# Reviewing an antibody Fv against AcpK

AcpK, a polyketide biosynthesis acyl-carrier protein from Bacillus subtilis, confronts a binder with many charges and little exposed hydrocarbon. The site spans acidic helices and a neighbouring loop, interspersed with arginines and a few nonpolar side chains. Covering it means displacing water from groups that then need new partners.

Target sequence: MDKQRIFEVLITNICEVLPELDGHRFEPEDQLVELGADSVDRAEIITMVLEDLSLKIPRIELSGVKNIGELAEVLYDKVQSA

Starting Fv: VH: QVQLQESGPGLVKPSETLSLTCTVSGSSLSLLQIHWVRQPPGKGLEGLGVISTRGNTYYNSALMSRVTISKDNSKSQVSLKMSSLTAADTAVYYCARYELPYALGVWGQGTTVTVSS VL: DIQMTQSPSSLSASLGDRVTISCSASQGIDDNLNWYQQKPDGTVKLLIYYASDLHSGVPSRFSGSGSGTDYTLTISSLQPEDIATYYCQQARSRSVTFGGGTKLEIK

Structure prediction before any mutation:
Amino acid sequence: MDKQRIFEVLITNICEVLPELDGHRFEPEDQLVELGADSVDRAEIITMVLEDLSLKIPRIELSGVKNIGELAEVLYDKVQSA
Amino acid sequence: QVQLQESGPGLVKPSETLSLTCTVSGSSLSLLQIHWVRQPPGKGLEGLGVISTRGNTYYNSALMSRVTISKDNSKSQVSLKMSSLTAADTAVYYCARYELPYALGVWGQGTTVTVSS
Amino acid sequence: DIQMTQSPSSLSASLGDRVTISCSASQGIDDNLNWYQQKPDGTVKLLIYYASDLHSGVPSRFSGSGSGTDYTLTISSLQPEDIATYYCQQARSRSVTFGGGTKLEIK
């Protein structure tokens, strides 16, 4: 699974949790907080993405990312290591 | 590469239920959003609905009372069912994969359905 | 559902001509406008997404422009392989809708 597919999985789940973002053009620099995701939304998005990628890692390993591009990079690295 | 192939009956009688299958290869269906689109003879493309990665469905309003989309991830199949067929439902039926950048980037070849007595 | 109005319904042009096709939405769609090419054999391919971005492998003679409710597909120099029917499509909502199509022929 390449980086583009990882980014698509992330975006799909963002839009499942925040359907008002349907049609938003996502950029790697976008931040979930700035897109309107509260802490519950962000946790739900992460949980759903980890399930889709079959990743069994603690959410803390995804903390500290600045934007959705960095999140996709970390997820990509974890998928390659699995 | 993701590939889509529609299959189903070529001829169906009025008032019956249409059943079509879209078979997906080259990726896990659990990661894909699949649209159904049709085209009556000599007419344009008409969206029917979509099934999300999570199995949620969204239908175009004109047909939502007659259309059901479902999927079986283990078989890599998306199903379209349409009840109460009339001659107006004669069309080529396509399935298509929604992809970034926010469009239907992969289409099946289409399957022709004729509704006739 | 968002209605898409496409014009003209058919168009005949000479090789090398600049061709424009118009598409109008019943409400603002925030550049969520795609263009598709359907060859005579029924094959459908994505050309333009998000109003103006070229899909991979699409020749640079194709371009898209517009905003709000009004969008345009342009072919800068018509080629023989461009004989097709062209459709616009909004993706602002998950119940996507298409324009009525523009059948393009070479005279």

All structures and binding outcomes here are computed, and none is an experimental measurement. Antibody residues are marked HC (heavy chain) or LC (light chain), and unmarked residues belong to AcpK. Numbering is sequential along each chain. The starting Fv serves as the current lead until a variant replaces it.

## Variant 1

HC p.Leu31Tyr / LC p.Asn32Lys / LC p.Asp53Tyr alters, respectively, a contact with Asp52, a hydrogen bond to the Gly23 backbone and a salt bridge to Arg25. Predicted affinity is far lower. No reliable binding geometry emerges; added bulk and the removed carboxylate are both possible causes.

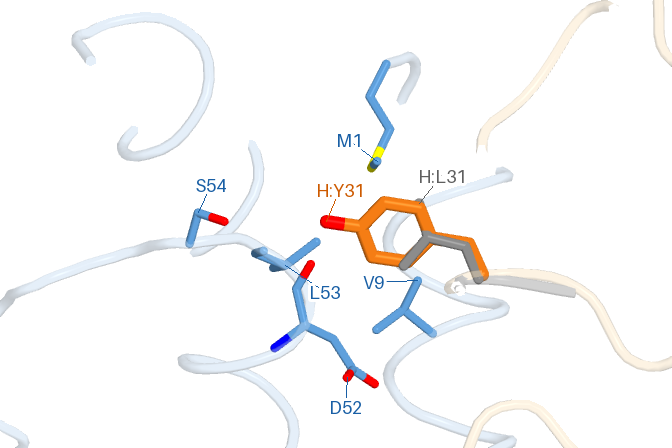
HC p.Leu31Tyr is overlaid on the earlier pose, with the old side chain gray, the new one orange, and target Met1, Val9, Asp52, Leu53 and Ser54 blue. Here and below, any dashes link polar atoms that lie close in one sampled model; only those that persist from model to model count as bonds in the text.

## Variant 2

HC p.Ser27Asp replaces a CDR-H1 serine that has no consistent target contact. The variant outperforms the starting Fv in silico and becomes the current lead. The aspartate forms a salt bridge with Arg5, which probably outweighs the loss of a hydrogen bond between HC Tyr102 and the His24 backbone.

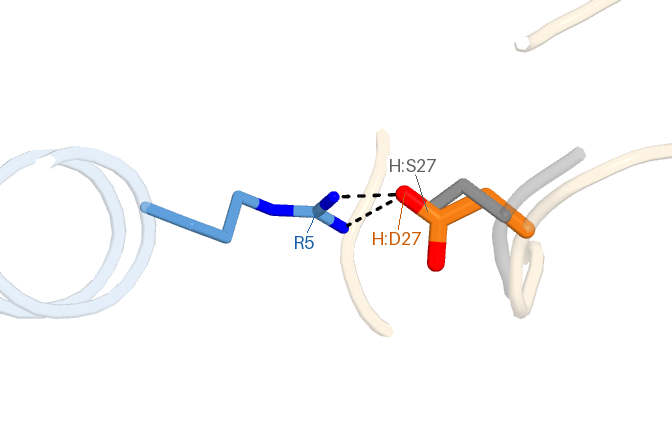
HC p.Ser27Asp is shown beside Arg5.

## Variant 3

HC p.Arg97Thr / LC p.Asn32Asp / LC p.Tyr50His changes an arginine that pairs with Glu8 while lying near Arg5, along with the partners of Gly23 and Arg25. This is a much poorer predicted binder. The Fv docks differently, and none of the new residues steadily engages AcpK. Any relief of repulsion from Arg5 apparently fails to repay the lost contacts.

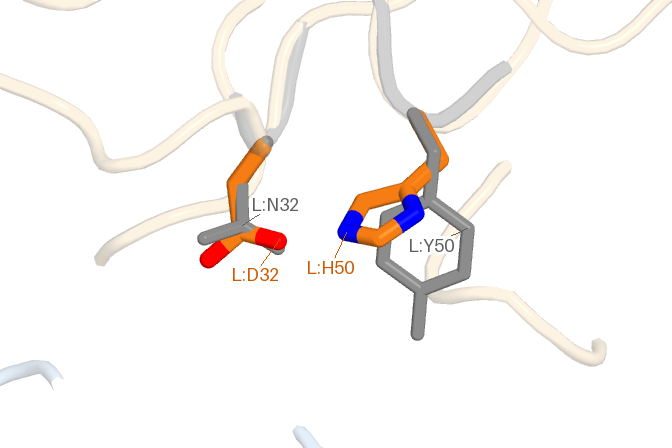
LC p.Tyr50His / LC p.Asn32Asp appears with the old binder overlaid on the new pose and no target residue near enough to draw.

## Variant 4

HC p.Gln33Arg / HC p.Glu99Phe / HC p.Leu100Phe replaces a glutamine grazing Thr12, a glutamate without a steady partner and a leucine resting against Glu8. Predicted affinity is higher, and all three mutations are carried forward.

HC Arg33 pairs with Asp22, HC Phe100 covers Ile11, Thr12 and Cys15, and HC Phe99 just brushes Gln4 and Glu8. Salt bridges from HC Arg54 to Glu51 and LC Arg94 to Glu16 disappear. Better charge matching and nonpolar burial plausibly compensate, though no mutation can be credited alone.

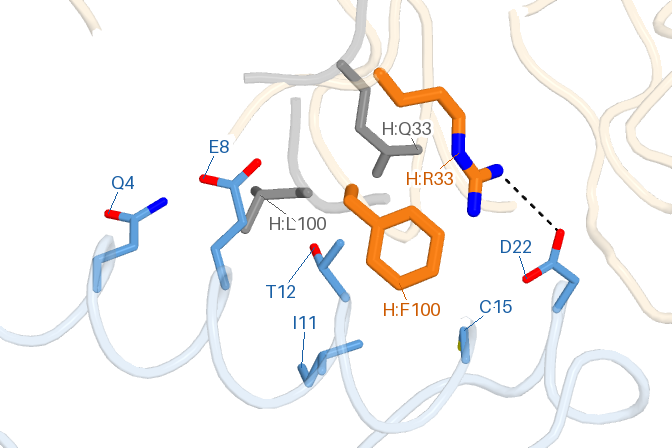
HC p.Leu100Phe / HC p.Gln33Arg is shown with Gln4, Glu8, Ile11, Thr12, Cys15 and Asp22.

## Variant 5

HC p.Ser52Thr / HC p.Phe100Ile / HC p.Pro101Leu alters a hydrogen-bond partner of Glu16, the ring over Ile11, Thr12 and Cys15, and a proline against Ile11. The combination is predicted to be severely damaging. In a changed pose, HC Thr52 touches Glu16 without the hydrogen bond, HC Ile100 meets Val9 and Asp52, and HC Leu101 meets Glu8 and Val9. Moving CDR-H3 off Ile11 may account for the cost.

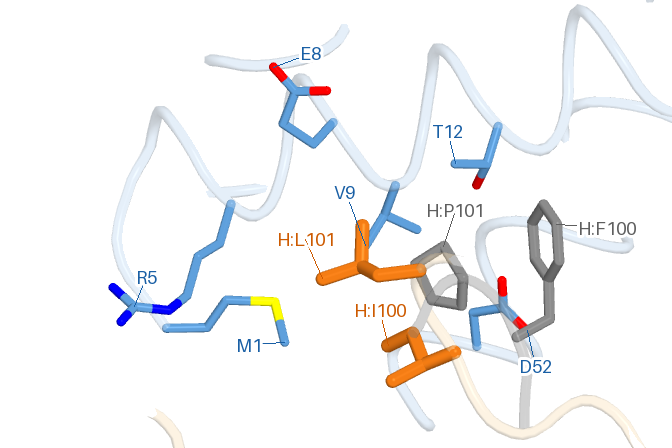
HC p.Phe100Ile / HC p.Pro101Leu appears near Glu8, Val9 and Asp52, with the old binder overlaid on the new pose.

## Variant 6

HC p.Thr53Val / HC p.Phe100Trp / LC p.Tyr50Ile changes residues lying against Thr12, the patch around Ile11, and Arg25, respectively. The variant underperforms badly in silico. It cannot be placed with confidence, so crowding by the larger tryptophan is only a conjecture.

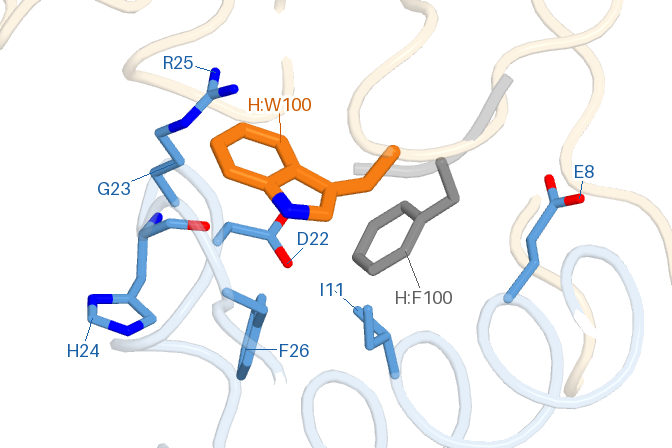
HC p.Phe100Trp is superimposed on the earlier pose near Glu8, Ile11 and Asp22 through Phe26.

## Variant 7

HC p.Asp27Gln / HC p.Pro101Leu / LC p.Asn32His involves the Arg5 salt bridge, a contact with Ile11 and the hydrogen bond to Gly23. Together these mutations are expected to hurt greatly. The complex has no dependable pose, perhaps because two polar attachments change at once.

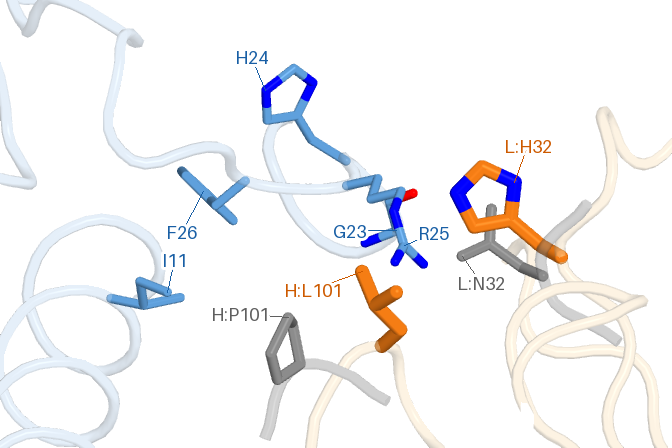
HC p.Pro101Leu / LC p.Asn32His is overlaid on the earlier pose beside Ile11 and Gly23 through Phe26.

## Variant 8

HC p.Arg97Asn / HC p.Tyr98Leu / LC p.Arg92Lys replaces the salt-bridge partner of Glu8, a tyrosine without lasting target contact and an arginine bonded to the Asp22 backbone. Predicted affinity is lower.

Neither new HC residue holds the target, and LC Lys92 only grazes Asp22. HC Tyr102 gains contact with Asp22, but HC Arg33 loses its bridge there, while HC Thr53 and HC Arg54 lose their packing against Thr12 and Glu16. The disturbance seems to spread across loops.

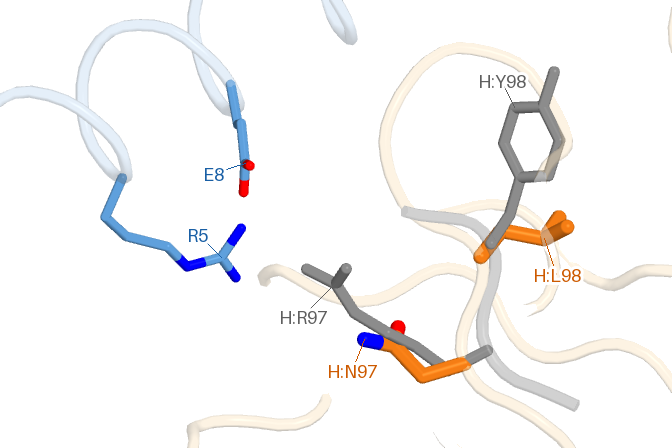
HC p.Arg97Asn / HC p.Tyr98Leu is shown with Arg5 and Glu8.

## Variant 9

HC p.Asp27Leu exchanges the carboxylate paired with Arg5 for a hydrocarbon branch. The result is a far poorer predicted binder, with no trustworthy pose. The missing salt bridge is probably only part of the reason, since the starting Fv docks with serine here. Leucine may also be ill suited to these polar surroundings.

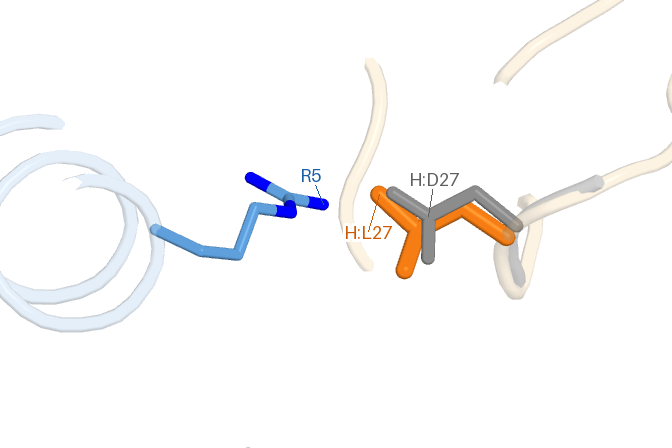
HC p.Asp27Leu is placed on the earlier pose next to Arg5.

## Variant 10

HC p.Asp27Ser / HC p.Leu31Arg / HC p.Tyr102Trp reverts the partner of Arg5 and changes residues that contact Asp52 and skim Arg25. Predicted affinity is sharply lower, and the docking is unresolved. Serine has already proved compatible with a modelled complex, which suggests that the two enlargements contribute.

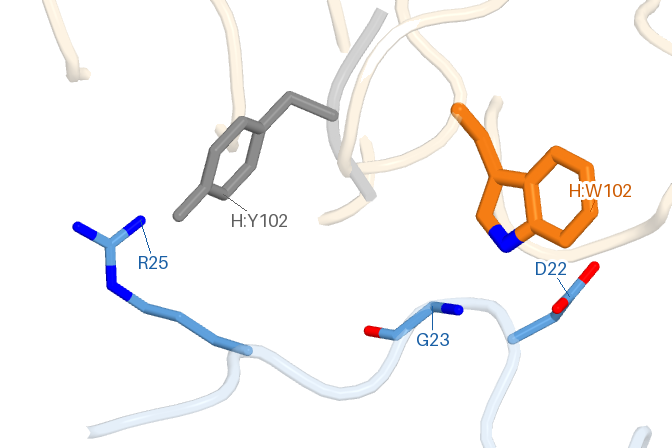
HC p.Tyr102Trp is overlaid on the earlier pose near Asp22, Gly23 and Arg25.

## Variant 11

HC p.Arg54Met / LC p.Tyr50Asp / LC p.Asp53Glu changes an arginine lying against Glu16 and Met48, plus the ring and carboxylate that hold Arg25. The set is predicted to be highly damaging. No convincing complex forms in the model; a more negative Fv may be a poor match for this acidic surface.

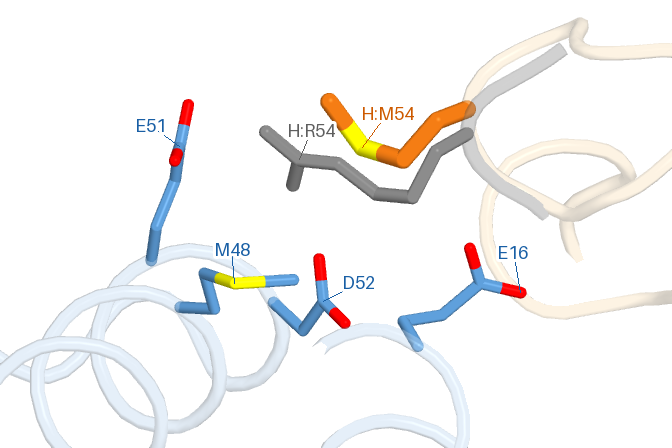
HC p.Arg54Met is set on the earlier pose among Glu16, Met48, Glu51 and Asp52.

## Variant 12

HC p.Arg33Lys / HC p.Phe99Leu / LC p.Arg94Trp replaces both arginines bridging to Asp22 and the ring brushing Gln4 and Glu8. LC Arg94 also hydrogen-bonds to the Cys15 backbone. In silico, the variant falls far short of the current lead. Its placement is uncertain, but weakened pairing around Asp22 is a reasonable suspect.

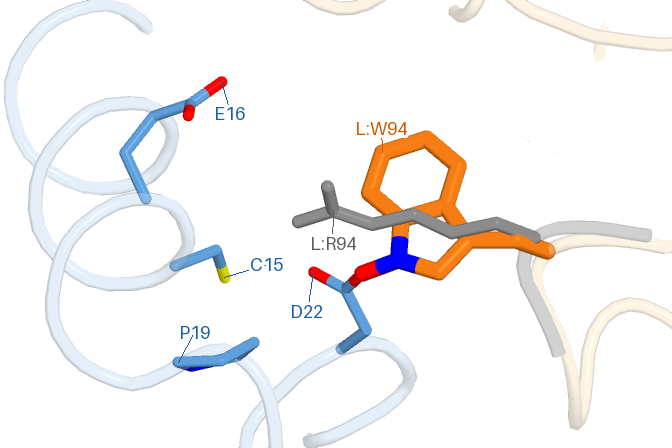
LC p.Arg94Trp is shown with Cys15, Glu16, Pro19 and Asp22.

## Variant 13

HC p.Phe100Ile / HC p.Pro101Leu / HC p.Ala103Gly changes the two CDR-H3 residues covering the Ile11 patch and an alanine with no steady target contact. Predicted affinity is much higher, and this variant becomes the current lead.

HC Ile100 sits against Ile11 and Cys15, while HC Leu101 reaches Phe7 as well as Ile11. HC Gly103 has no steady partner but may let the loop settle more comfortably. Variant 5 contains the same aliphatic pair, so the opposite outcomes point to gaining HC Gly103, keeping HC Ser52, or both.

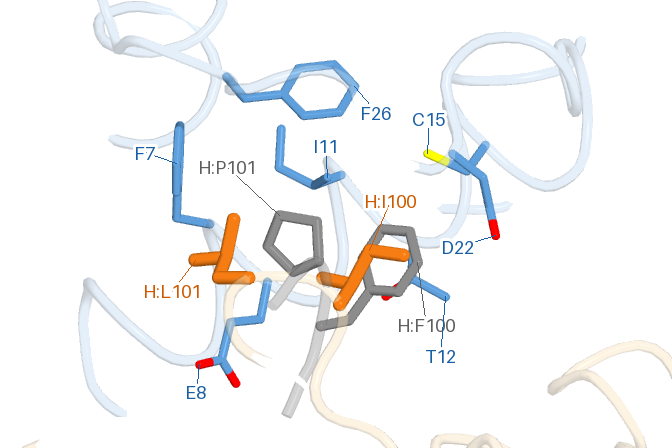
HC p.Phe100Ile / HC p.Pro101Leu appears with target residues including Phe7, Ile11 and Cys15.

## Variant 14

HC p.Asn56Asp turns an amide hydrogen-bonded to Glu16 into a carboxylate. The mutation is predicted to be tolerated, with essentially no change, and is not adopted. Like charges now sit close together in place of the hydrogen bond, so the contacts do not explain the absence of a penalty.

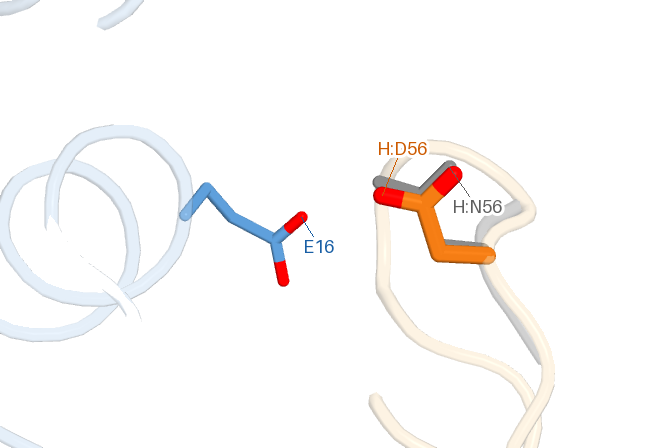
HC p.Asn56Asp is shown beside Glu16.

## Variant 15

HC p.Arg97Asp / HC p.Leu101Ser / LC p.Arg92Tyr replaces the partner of Glu8, the leucine on Phe7 and Ile11, and an arginine now only skimming Glu20 and Asp22. The variant heavily underperforms the current lead in silico.

HC Asp97 pairs with Arg5, HC Ser101 hydrogen-bonds to Gln4 and Glu8, and LC Tyr92 finds no stable partner. Packing develops around Gln4, Arg5 and Val9, but HC Arg33, HC Ser52 and HC Arg54 lose their bonds to Asp22, Glu16 and the Met48 backbone. The new contacts apparently cannot replace those bonds and the nonpolar burial.

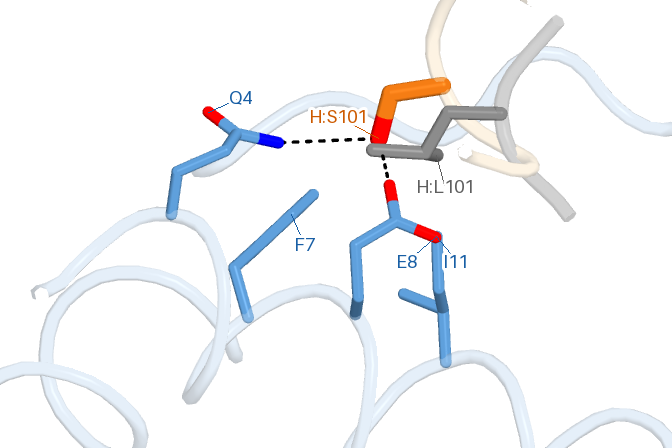
HC p.Leu101Ser is shown with Gln4, Phe7, Glu8 and Ile11.

## Variant 16

HC p.Arg54Ser / LC p.Tyr50Phe / LC p.Asp53Asn shortens an arginine that engages Asn13, Glu16, Met48 and Asp52, and alters both partners of Arg25. These mutations are expected to hurt severely. No pose is well supported, plausibly because salt bridges are removed on both chains.

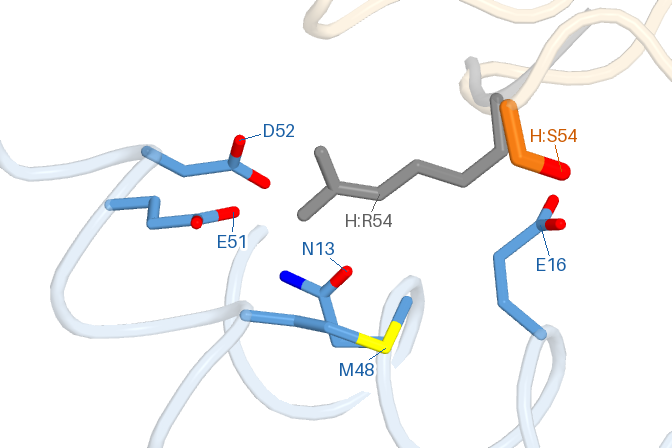
HC p.Arg54Ser is overlaid on the earlier pose among Asn13, Glu16, Met48, Glu51 and Asp52.

## The resulting design

Variant 13 is the best overall, a far better predicted binder than the starting Fv, with a confidently modelled interface. It carries HC p.Ser27Asp / HC p.Gln33Arg / HC p.Glu99Phe / HC p.Leu100Ile / HC p.Pro101Leu / HC p.Ala103Gly and an unchanged LC.

Final Fv: VH: QVQLQESGPGLVKPSETLSLTCTVSGDSLSLLRIHWVRQPPGKGLEGLGVISTRGNTYYNSALMSRVTISKDNSKSQVSLKMSSLTAADTAVYYCARYFILYGLGVWGQGTTVTVSS VL: DIQMTQSPSSLSASLGDRVTISCSASQGIDDNLNWYQQKPDGTVKLLIYYASDLHSGVPSRFSGSGSGTDYTLTISSLQPEDIATYYCQQARSRSVTFGGGTKLEIK

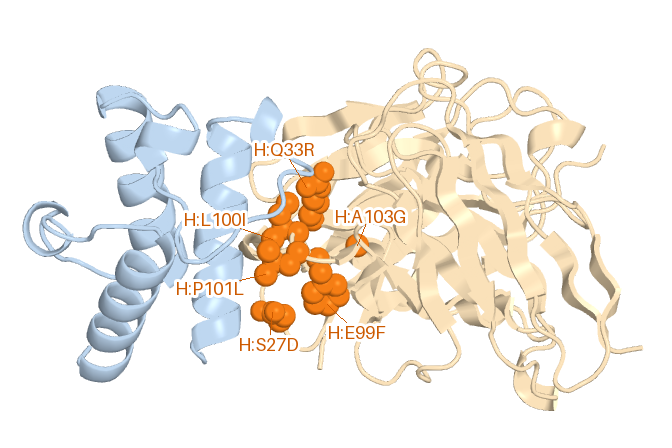
The whole complex shows AcpK in pale blue and the Fv in pale orange, with side chains that differ from the start as orange spheres.

## What AcpK asks of a binder

The predictions favor a compact nonpolar centre surrounded by matched charges. HC Ile100 and HC Leu101 cover Phe7, Ile11 and Cys15, and are best kept together with HC Gly103 and with HC Ser52, which hydrogen-bonds to Glu16.

Around that centre, they favor aspartates at HC 27 and LC 53, facing Arg5 and Arg25. Arginines meet the target's acids: HC 33 at Asp22, HC 54 at Asp52, HC 97 at Glu8, and LC 94 at Glu16 and Asp22. LC Asn32 supplies an amide for the Gly23 backbone, and LC Tyr50 a ring against Arg25. Only HC 27 and the more tolerant HC 56 are tested singly, so the other preferences are inferred from combinations.

The predictions argue against leucine at HC 27, stripping away the paired charges, or trading the nonpolar centre for hydrogen bonds. Bulkier residues at HC 31 and added tryptophans also warrant caution, as they appear only in much poorer predicted binders.